# Editing a minibinder against deoxyuridine 5'-triphosphate nucleotidohydrolase

The surface this 63-residue binder covers on deoxyuridine 5'-triphosphate nucleotidohydrolase is a patch of strands and loops, where hydrophobic side chains lie among charged groups and exposed backbone.

Target: MGSNIPSLQVKKLVDTARAPTRGSAFAAGYDIYSAKETVIPAKGKALVDTGIAIAVPEGTYGRVAPRSGLASKHFIDTGAGVIDADYRGEVKVLLFNFSDVDFTINEGDRIAQLVLERIYTPEVEVVEELAESVRGAGGFGSTGN

Starting binder: RSEEEIRRAFLRIFKRYQESPDLSELLRAIQEEFGLNEEEARAFLLYMLREHGFTMRELYEDR

Modelled complex:
């Protein structure tokens, strides 16, 4: 086993921030928490403070994704965003309220999830030709033999 | 209109209304720019933010 998987590094920027957590050992995403009370006005939007900055592991990027309970039960939608491995700004969560009643996010509420996705970013090689793919060849490859 | 032109137009509009807590101006601008009705503009707003790979730096920082 060649190398350890790097951890998700988190810096709390304010005392009320909470580190992302997974609901179970197999959860696909990490819960992201609000650092303070925020009202999302009826027919409005709010950018919610998480009070954290993160360093996602090399070879991954982070994606802010909706939390299903907010969308299905409260008509609150999430503006997403990609977090590159070198981003060190505060993680922001934009929430939209398309309903006609104000919605209050409490300090410590789960407001989104963070999903880490593996990517490959190899060097780009410009070539004159692309090799042909082999189809139906009986194991001898494209050059014969 | 090319995909790149659509992305730039969307981002310009999004950032223009970023500080406004009200959605009406943002949605109206999307409707006008892209020839959409209100329901289509709402769907387009969410689709662009979720599916087009905008970075947190692009969306929420001044540069």
């Amino acid at each position: 086993m060649g190398s350890n998987i790097p951890s998700l590094q988190v810096k709390k920027l304010v005392d009320t921030a909470r580190a992302p957590t997974r609901g179970s050992a197999f959860a696909a995403g990490y819960d992201i928490y609000s650092a303070k009370e925020t009202v999302i006005p009826a027919k409005g939007k709010a950018l919610v403070d998480t009070g954290i900055a993160i360093a996602v592991p090399e070879g991954t990027y982070g994606r802010v994704a909706p939390r299903s309970g907010l969308a299905s039960k409260h008509f609150i939608d999430t503006g997403a965003g990609v977090i590159d491995a070198d981003y060190r700004g505060e993680v922001k969560v934009l929430l939209f309220n398309f309903s006609d009643v104000d919605f209050t996010i409490n300090e410590g509420d789960r407001i989104a999830q963070l999903v880490l996705e593996r990517i490959y970013t190899p060097e780009v090689e410009v070539v004159e030709e692309l090799a042909e793919s082999v189809r139906g060849a009986g194991g001898f490859g494209s050059t014969g033999n | 209109r090319s995909e790149e032109e659509i992305r730039r137009a969307f981002l310009r509009i999004f950032k223009r209304y970023q500080e406004s807590p009200d959605l009406s101006e943002l949605l109206r601008a999307i409707q006008e720019e892209f020839g959409l009705n209100e329901e289509e503009a709402r769907a387009f707003l969410l689709y662009m933010l979720r599916e087009h790979g905008f970075t947190m730096r692009e969306l929420y920082e001044d540069r």

Every structure and effect here is computed, with nothing measured. Each step edits the template, the best design so far. Edited residues belong to the binder, and the residues they touch belong to the target.

## Step 1

Q18 hydrogen-bonds to target K45 through backbone, M56 lies against I83, Y87 and K92, and Y60 meets L47, A80, K92 and L94. What do Q18->Y, M56->Q and Y60->F do to binding?

Prediction: They enhance it, and this becomes the template. Y18 reaches L47, which F60 also touches. Q56 hydrogen-bonds to the backbone of A80 and K92, plausibly satisfying polar groups that methionine's side chain cannot, though the edits share the credit.

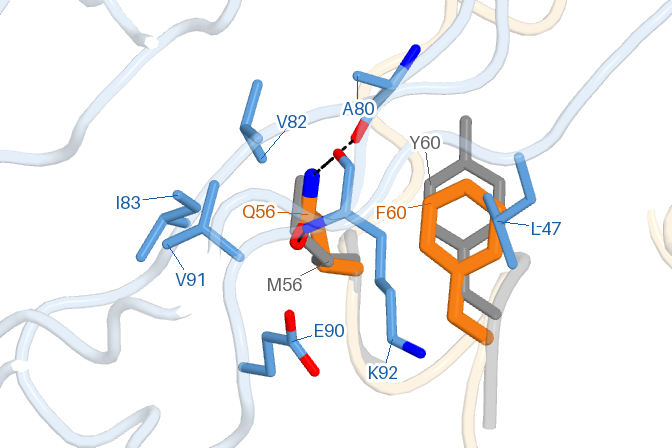
M56->Q and Y60->F near target L47, A80 and K92, with old side chains gray, new ones orange and target residues blue. Only one of the repeated predictions is pictured each time, with dashes for its possible hydrogen bonds; the discussion ignores those that don't recur across predictions.

## Step 2

L46 touches target D77 and F96, R50 forms a salt bridge with D77, and G53 grazes V82. Is the L46->M, R50->H, G53->R variant a stronger binder?

Prediction: Yes, stronger, and all three edits carry forward. M46 also reaches F98, H50 hydrogen-bonds to D77 and the T78 backbone, and R53 stays peripheral. Flexible methionine may fit the aromatic patch better.

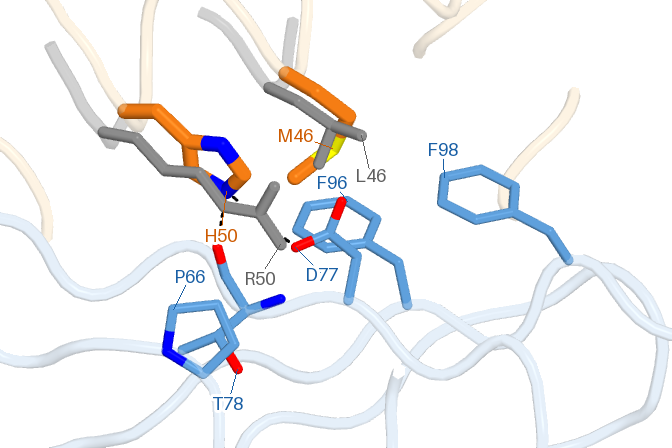
L46->M and R50->H beside target D77, T78, F96 and F98.

## Step 3

R53 skims target Y61 and V82, while Q56 bonds to backbone and rests against I83, Y87 and K92. Would the R53->L, Q56->N variant outcompete the template?

Prediction: No, it would plausibly lose by far. L53 has no lasting contact. N56 keeps the hydrogen bonds but no longer packs against K92, suggesting that length matters here.

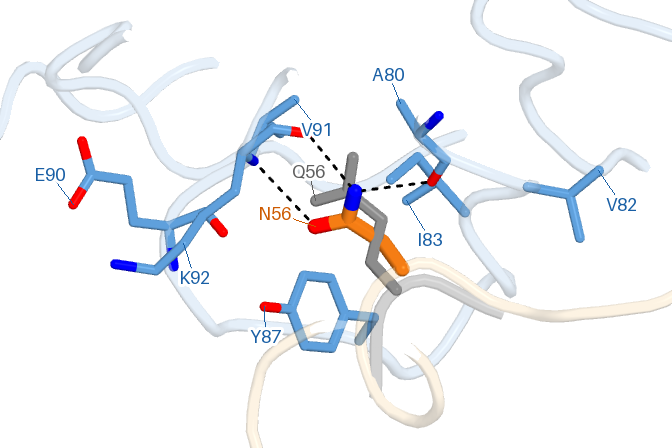
Q56->N among target A80, I83, Y87 and K92.

## Step 4

D22 brushes target K45, and M46 covers D77, F96 and F98. How do D22->Y and M46->K affect binding?

Prediction: They impair it severely. Y22 remains marginal, while K46 gains a salt bridge to D77 but leaves F96. The charge pair probably cannot repay the lost hydrophobic contact.

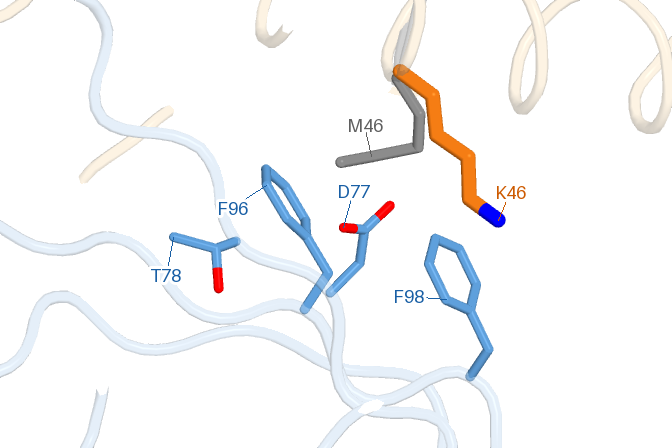
M46->K near target D77, F96 and F98.

## Step 5

E19 has no regular partner, and L59 grazes target A80 and G81. Does the E19->N, L59->I variant bind more strongly?

Prediction: No, much more weakly. Both new residues touch the target only lightly, but binder F60 loses A80 and L94. Branching near the backbone at 59 may disturb the fourth helix.

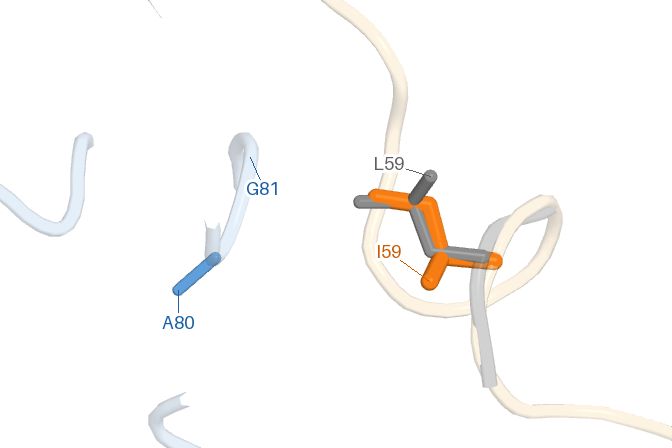
L59->I beside target A80 and G81.

## Step 6

P21 pairs backbones with target K45, M46 covers D77, F96 and F98, and E61 hydrogen-bonds to Y87. Would P21->E, M46->F and E61->D outcompete the template?

Prediction: No, the variant would plausibly fall far behind. E21 adds P41 and F46 keeps methionine's partners, but the shorter D61 loses its bond. That loss, or a bulky ring at 46, could be responsible.

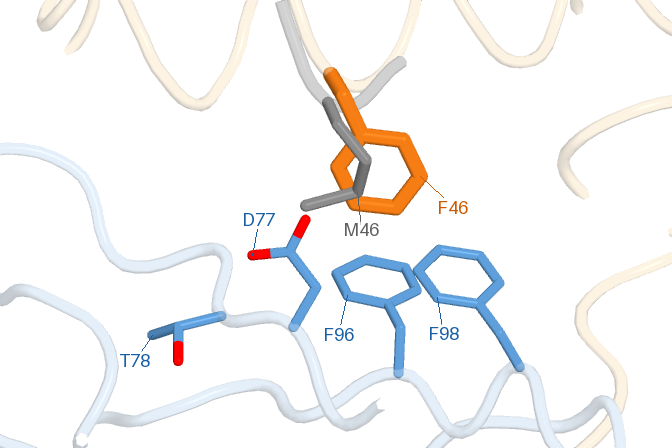
M46->F against target D77, F96 and F98.

## Step 7

Y17 bonds to target K45 through backbone, L23 nestles against K43, G44, F96 and F98, and E61 bonds to Y87. What do Y17->N, L23->G and E61->R do?

Prediction: They impair binding. N17 keeps its bond, but G23 gives up the aromatic patch and R61 leaves Y87. Either loss could contribute.

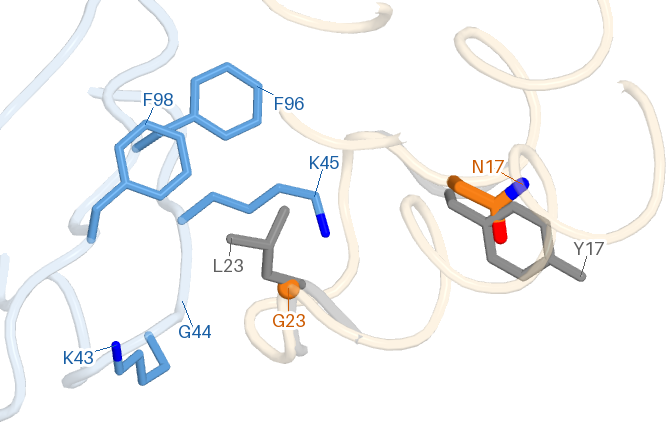
L23->G and Y17->N near target K43, K45, F96 and F98.

## Step 8

F54 pairs backbones with target V82, and L59 skims A80 and G81. Is the F54->V, L59->V variant stronger?

Prediction: No, far weaker. The backbone pairing survives and V59 still skims A80, yet binder Q56, F60 and E61 each lose a contact. The larger side chains may brace that end of the binder.

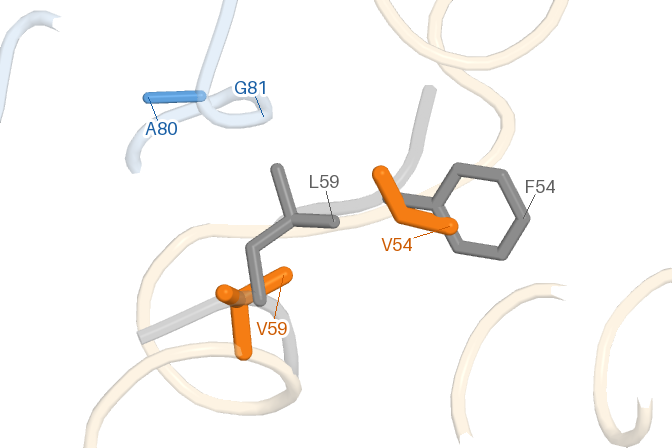
F54->V and L59->V near target A80 and G81.

## Step 9

Q56 bonds to the target's A80 and K92 backbone, F60 spans L47, A80, K92 and L94, and E61 holds Y87. Would Q56->L, F60->V and E61->N outcompete the template?

Prediction: No, they would plausibly lose heavily. L56 cannot make those side-chain bonds, while V60 and N61 disengage, probably being too short.

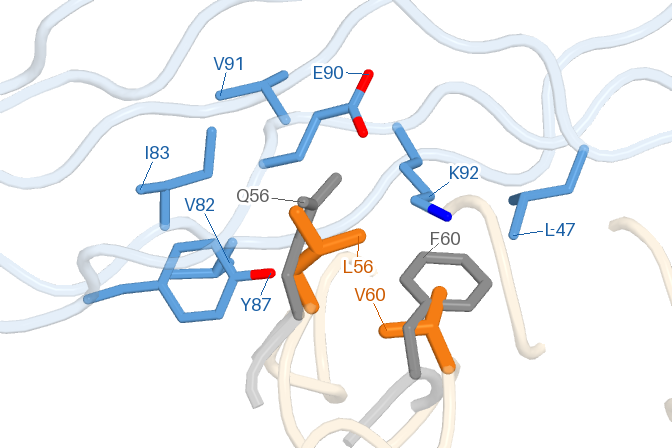
Q56->L and F60->V near target L47, Y87 and K92.

## Step 10

Y18 grazes target K45, L47 and L94, M46 covers F96 and F98, and Q56 bonds to A80 and K92. What happens to binding with Y18->E, M46->L and Q56->M?

Prediction: It is impaired. E18 bonds to K45 through backbone, and L46 keeps methionine's partners. M56 adds V91 but lacks glutamine's side-chain hydrogen bonds, a likely cost.

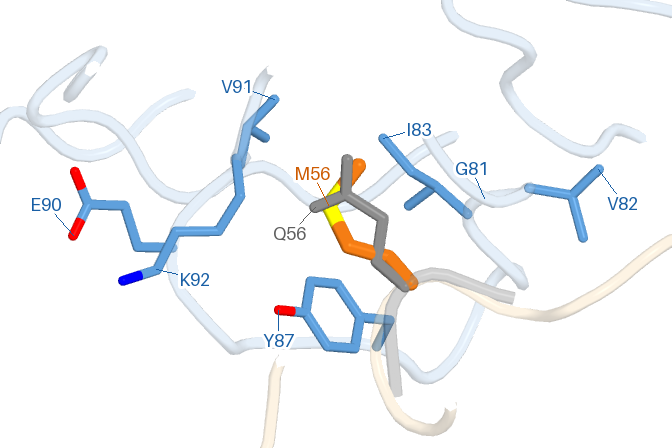
Q56->M among target I83, Y87, V91 and K92.

## Step 11

Y18 and D22 both brush target K45, and L49 lies over G79 and F96. Does the Y18->E, D22->E, L49->E variant bind more strongly?

Prediction: No, far more weakly. E18 makes the backbone bond to K45, and E22 stays marginal. E49 keeps leucine's neighbors, probably burying a charge on a nonpolar surface.

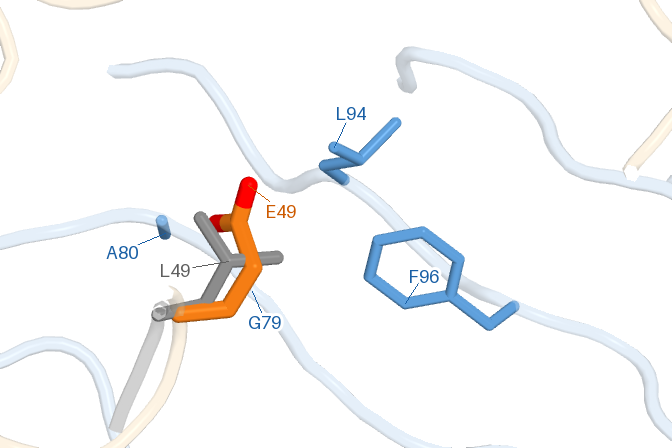
L49->E over target G79 and F96.

## Step 12

Y18 skims target L47, H50 bonds to D77 and T78, and Q56 bonds to A80 and K92. Would Y18->F, H50->R and Q56->S outcompete the template?

Prediction: No, they would plausibly trail badly. F18 settles against L47, and R50 restores the salt bridge without the T78 bond. S56 loses A80, I83 and K92, apparently too small for its site.

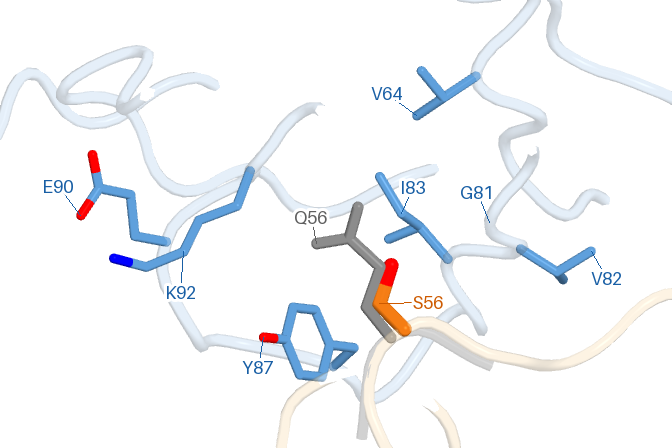
Q56->S near target I83, Y87 and K92.

## Step 13

R42 leans on target F98, and R53 grazes Y61 and V82. What do R42->K and R53->G do to binding?

Prediction: They leave it about unchanged, so the template stays. K42 still touches F98, though close to the like-charged target K43, and G53 skims V82. The arginine at 53 probably contributed little in step 2.

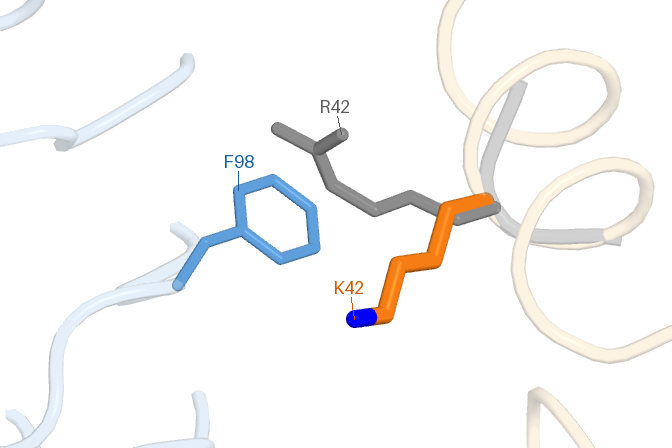
R42->K beside target F98.

## Step 14

P21 pairs backbones with target K45, while R42 and M46 both touch F98. Is the P21->Q, R42->F, M46->Y variant stronger?

Prediction: No, weaker. Q21 adds P41 and a bond to the V39 backbone, and F42 keeps F98. Y46 leaves both F96 and F98, which may outweigh those gains.

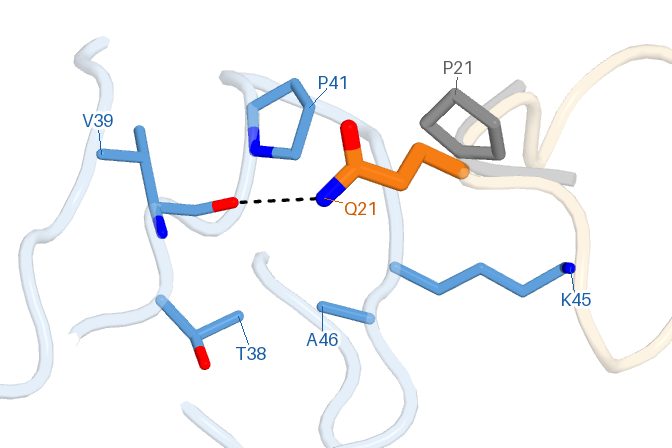
P21->Q near target V39, P41 and K45.

## Step 15

P21 pairs with target K45, T55 brushes V82 and D84, and F60 spans L47, A80, K92 and L94. Would P21->D, T55->A and F60->S outcompete the template?

Prediction: No, they would plausibly lose by a wide margin. D21 adds P41 and A55 stays marginal. S60 loses all the ring's partners, likely leaving a hydrophobic site unfilled.

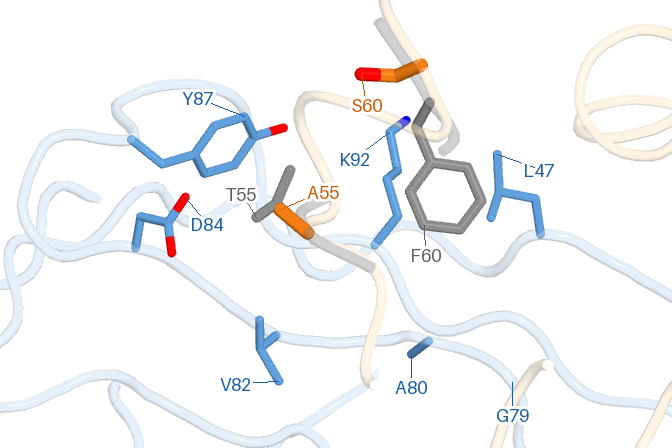
F60->S and T55->A near target L47, A80, V82 and K92.

## Step 16

E19 lacks a stable contact, and L49 covers target G79 and F96. How do E19->G and L49->V change binding?

Prediction: They impair it. G19 only brushes K45, while V49 keeps G79 but falls short of F96. With step 11, this suggests that position 49 needs both reach and nonpolar character.

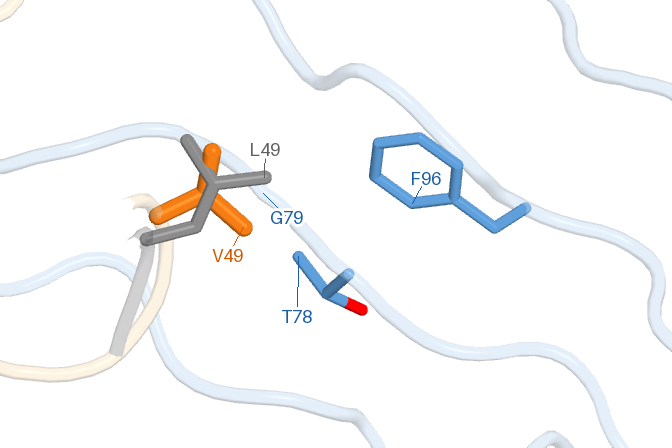
L49->V near target G79 and F96.

## Step 17

P21 and L26 touch target K45, and Q56 bonds to A80 and K92. Does the P21->Q, L26->Y, Q56->D variant bind more strongly?

Prediction: No, much more weakly. Q21 gains V39 and P41, and Y26 gains F96. D56 bonds to the G81 backbone but loses A80, I83 and K92; a short, charged side chain seems ill suited here.

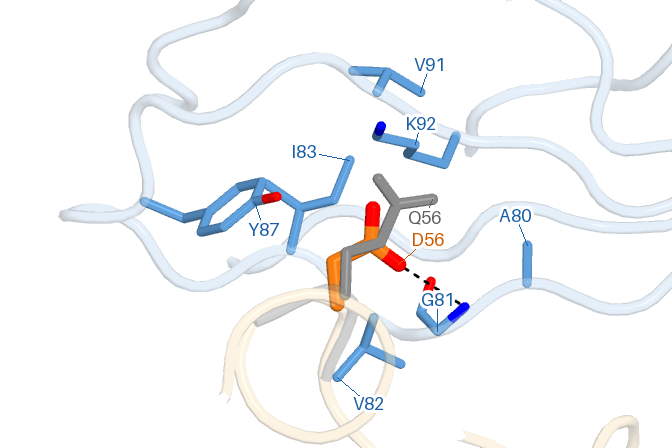
Q56->D among target A80, G81, Y87 and K92.

## Step 18

L26 rests against target K45, and H52 has no consistent partner. Would L26->M and H52->K outcompete the template?

Prediction: Yes, plausibly, and this becomes the template. M26 keeps K45, K52 stays free, and binder L23 now also lies against K45. These small contact changes do not clearly explain the gain.

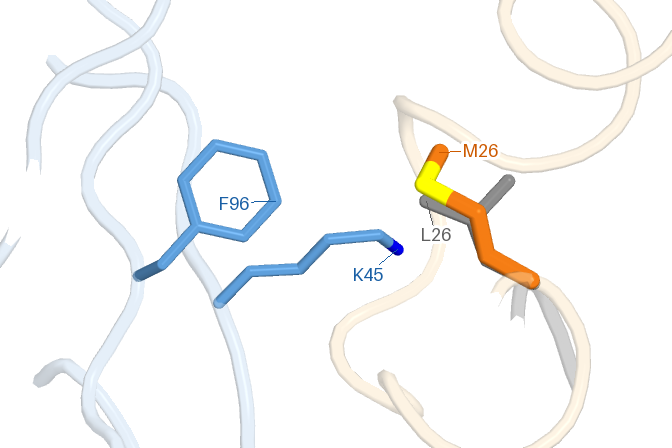
L26->M beside target K45 and F96.

## Step 19

Y18 now rests on target L47, M46 covers F96 and F98, and Q56 bonds to A80 and K92. What do Y18->L, M46->L and Q56->M do to binding?

Prediction: They impair it. L18 trades L47 for L94 and a backbone bond to K45, while L46 keeps its neighbors. As in step 10, M56 forfeits glutamine's side-chain bonds, again a likely cause.

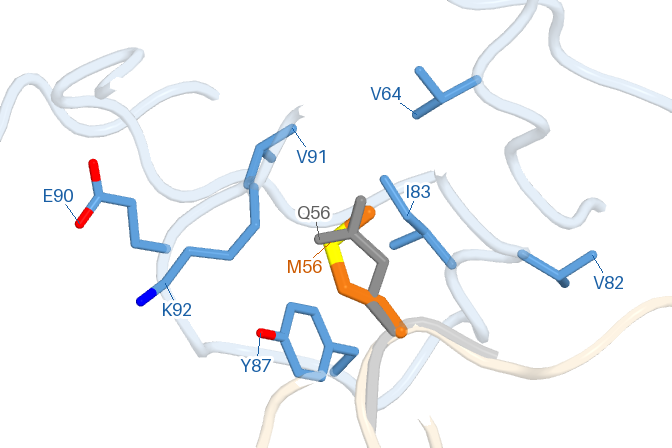
Q56->M near target I83, Y87, V91 and K92.

## What this target wants

The best design comes from step 18, carries the edits of steps 1, 2 and 18, and is predicted to bind far better than the start, with a confidently modelled interface.

Final binder: RSEEEIRRAFLRIFKRYYESPDLSEMLRAIQEEFGLNEEEARAFLMYMLHEKRFTQRELFEDR

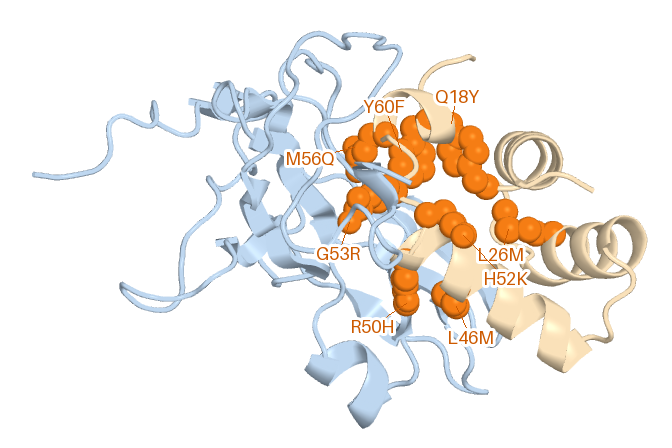
The final complex, with the target pale blue, the binder pale orange and side chains that differ from the start as orange spheres.

Because the edits came in groups, single-position preferences are inferences. The predictions favor nonpolar cover for target F96 and F98, supplied by binder L23, L45, M46 and L49, with H50 hydrogen-bonding to target D77 and T78 alongside.

They also favor a long, neutral, polar side chain at binder position 56, where glutamine both bonds to the target's A80 and K92 backbone and packs against I83, Y87 and K92. Position 60 suits an aromatic ring against target L47 and L94, and position 61 a glutamate that reaches Y87. Binder Y17, S20 and P21 hold target K45 through backbone bonds, as F54 and Q56 hold V82.

The predictions disfavor short side chains at binder positions 23, 49, 56 and 60, charge at 46 or 49, rings at 46, and replacing the supporting F54 or L59 with beta-branched residues.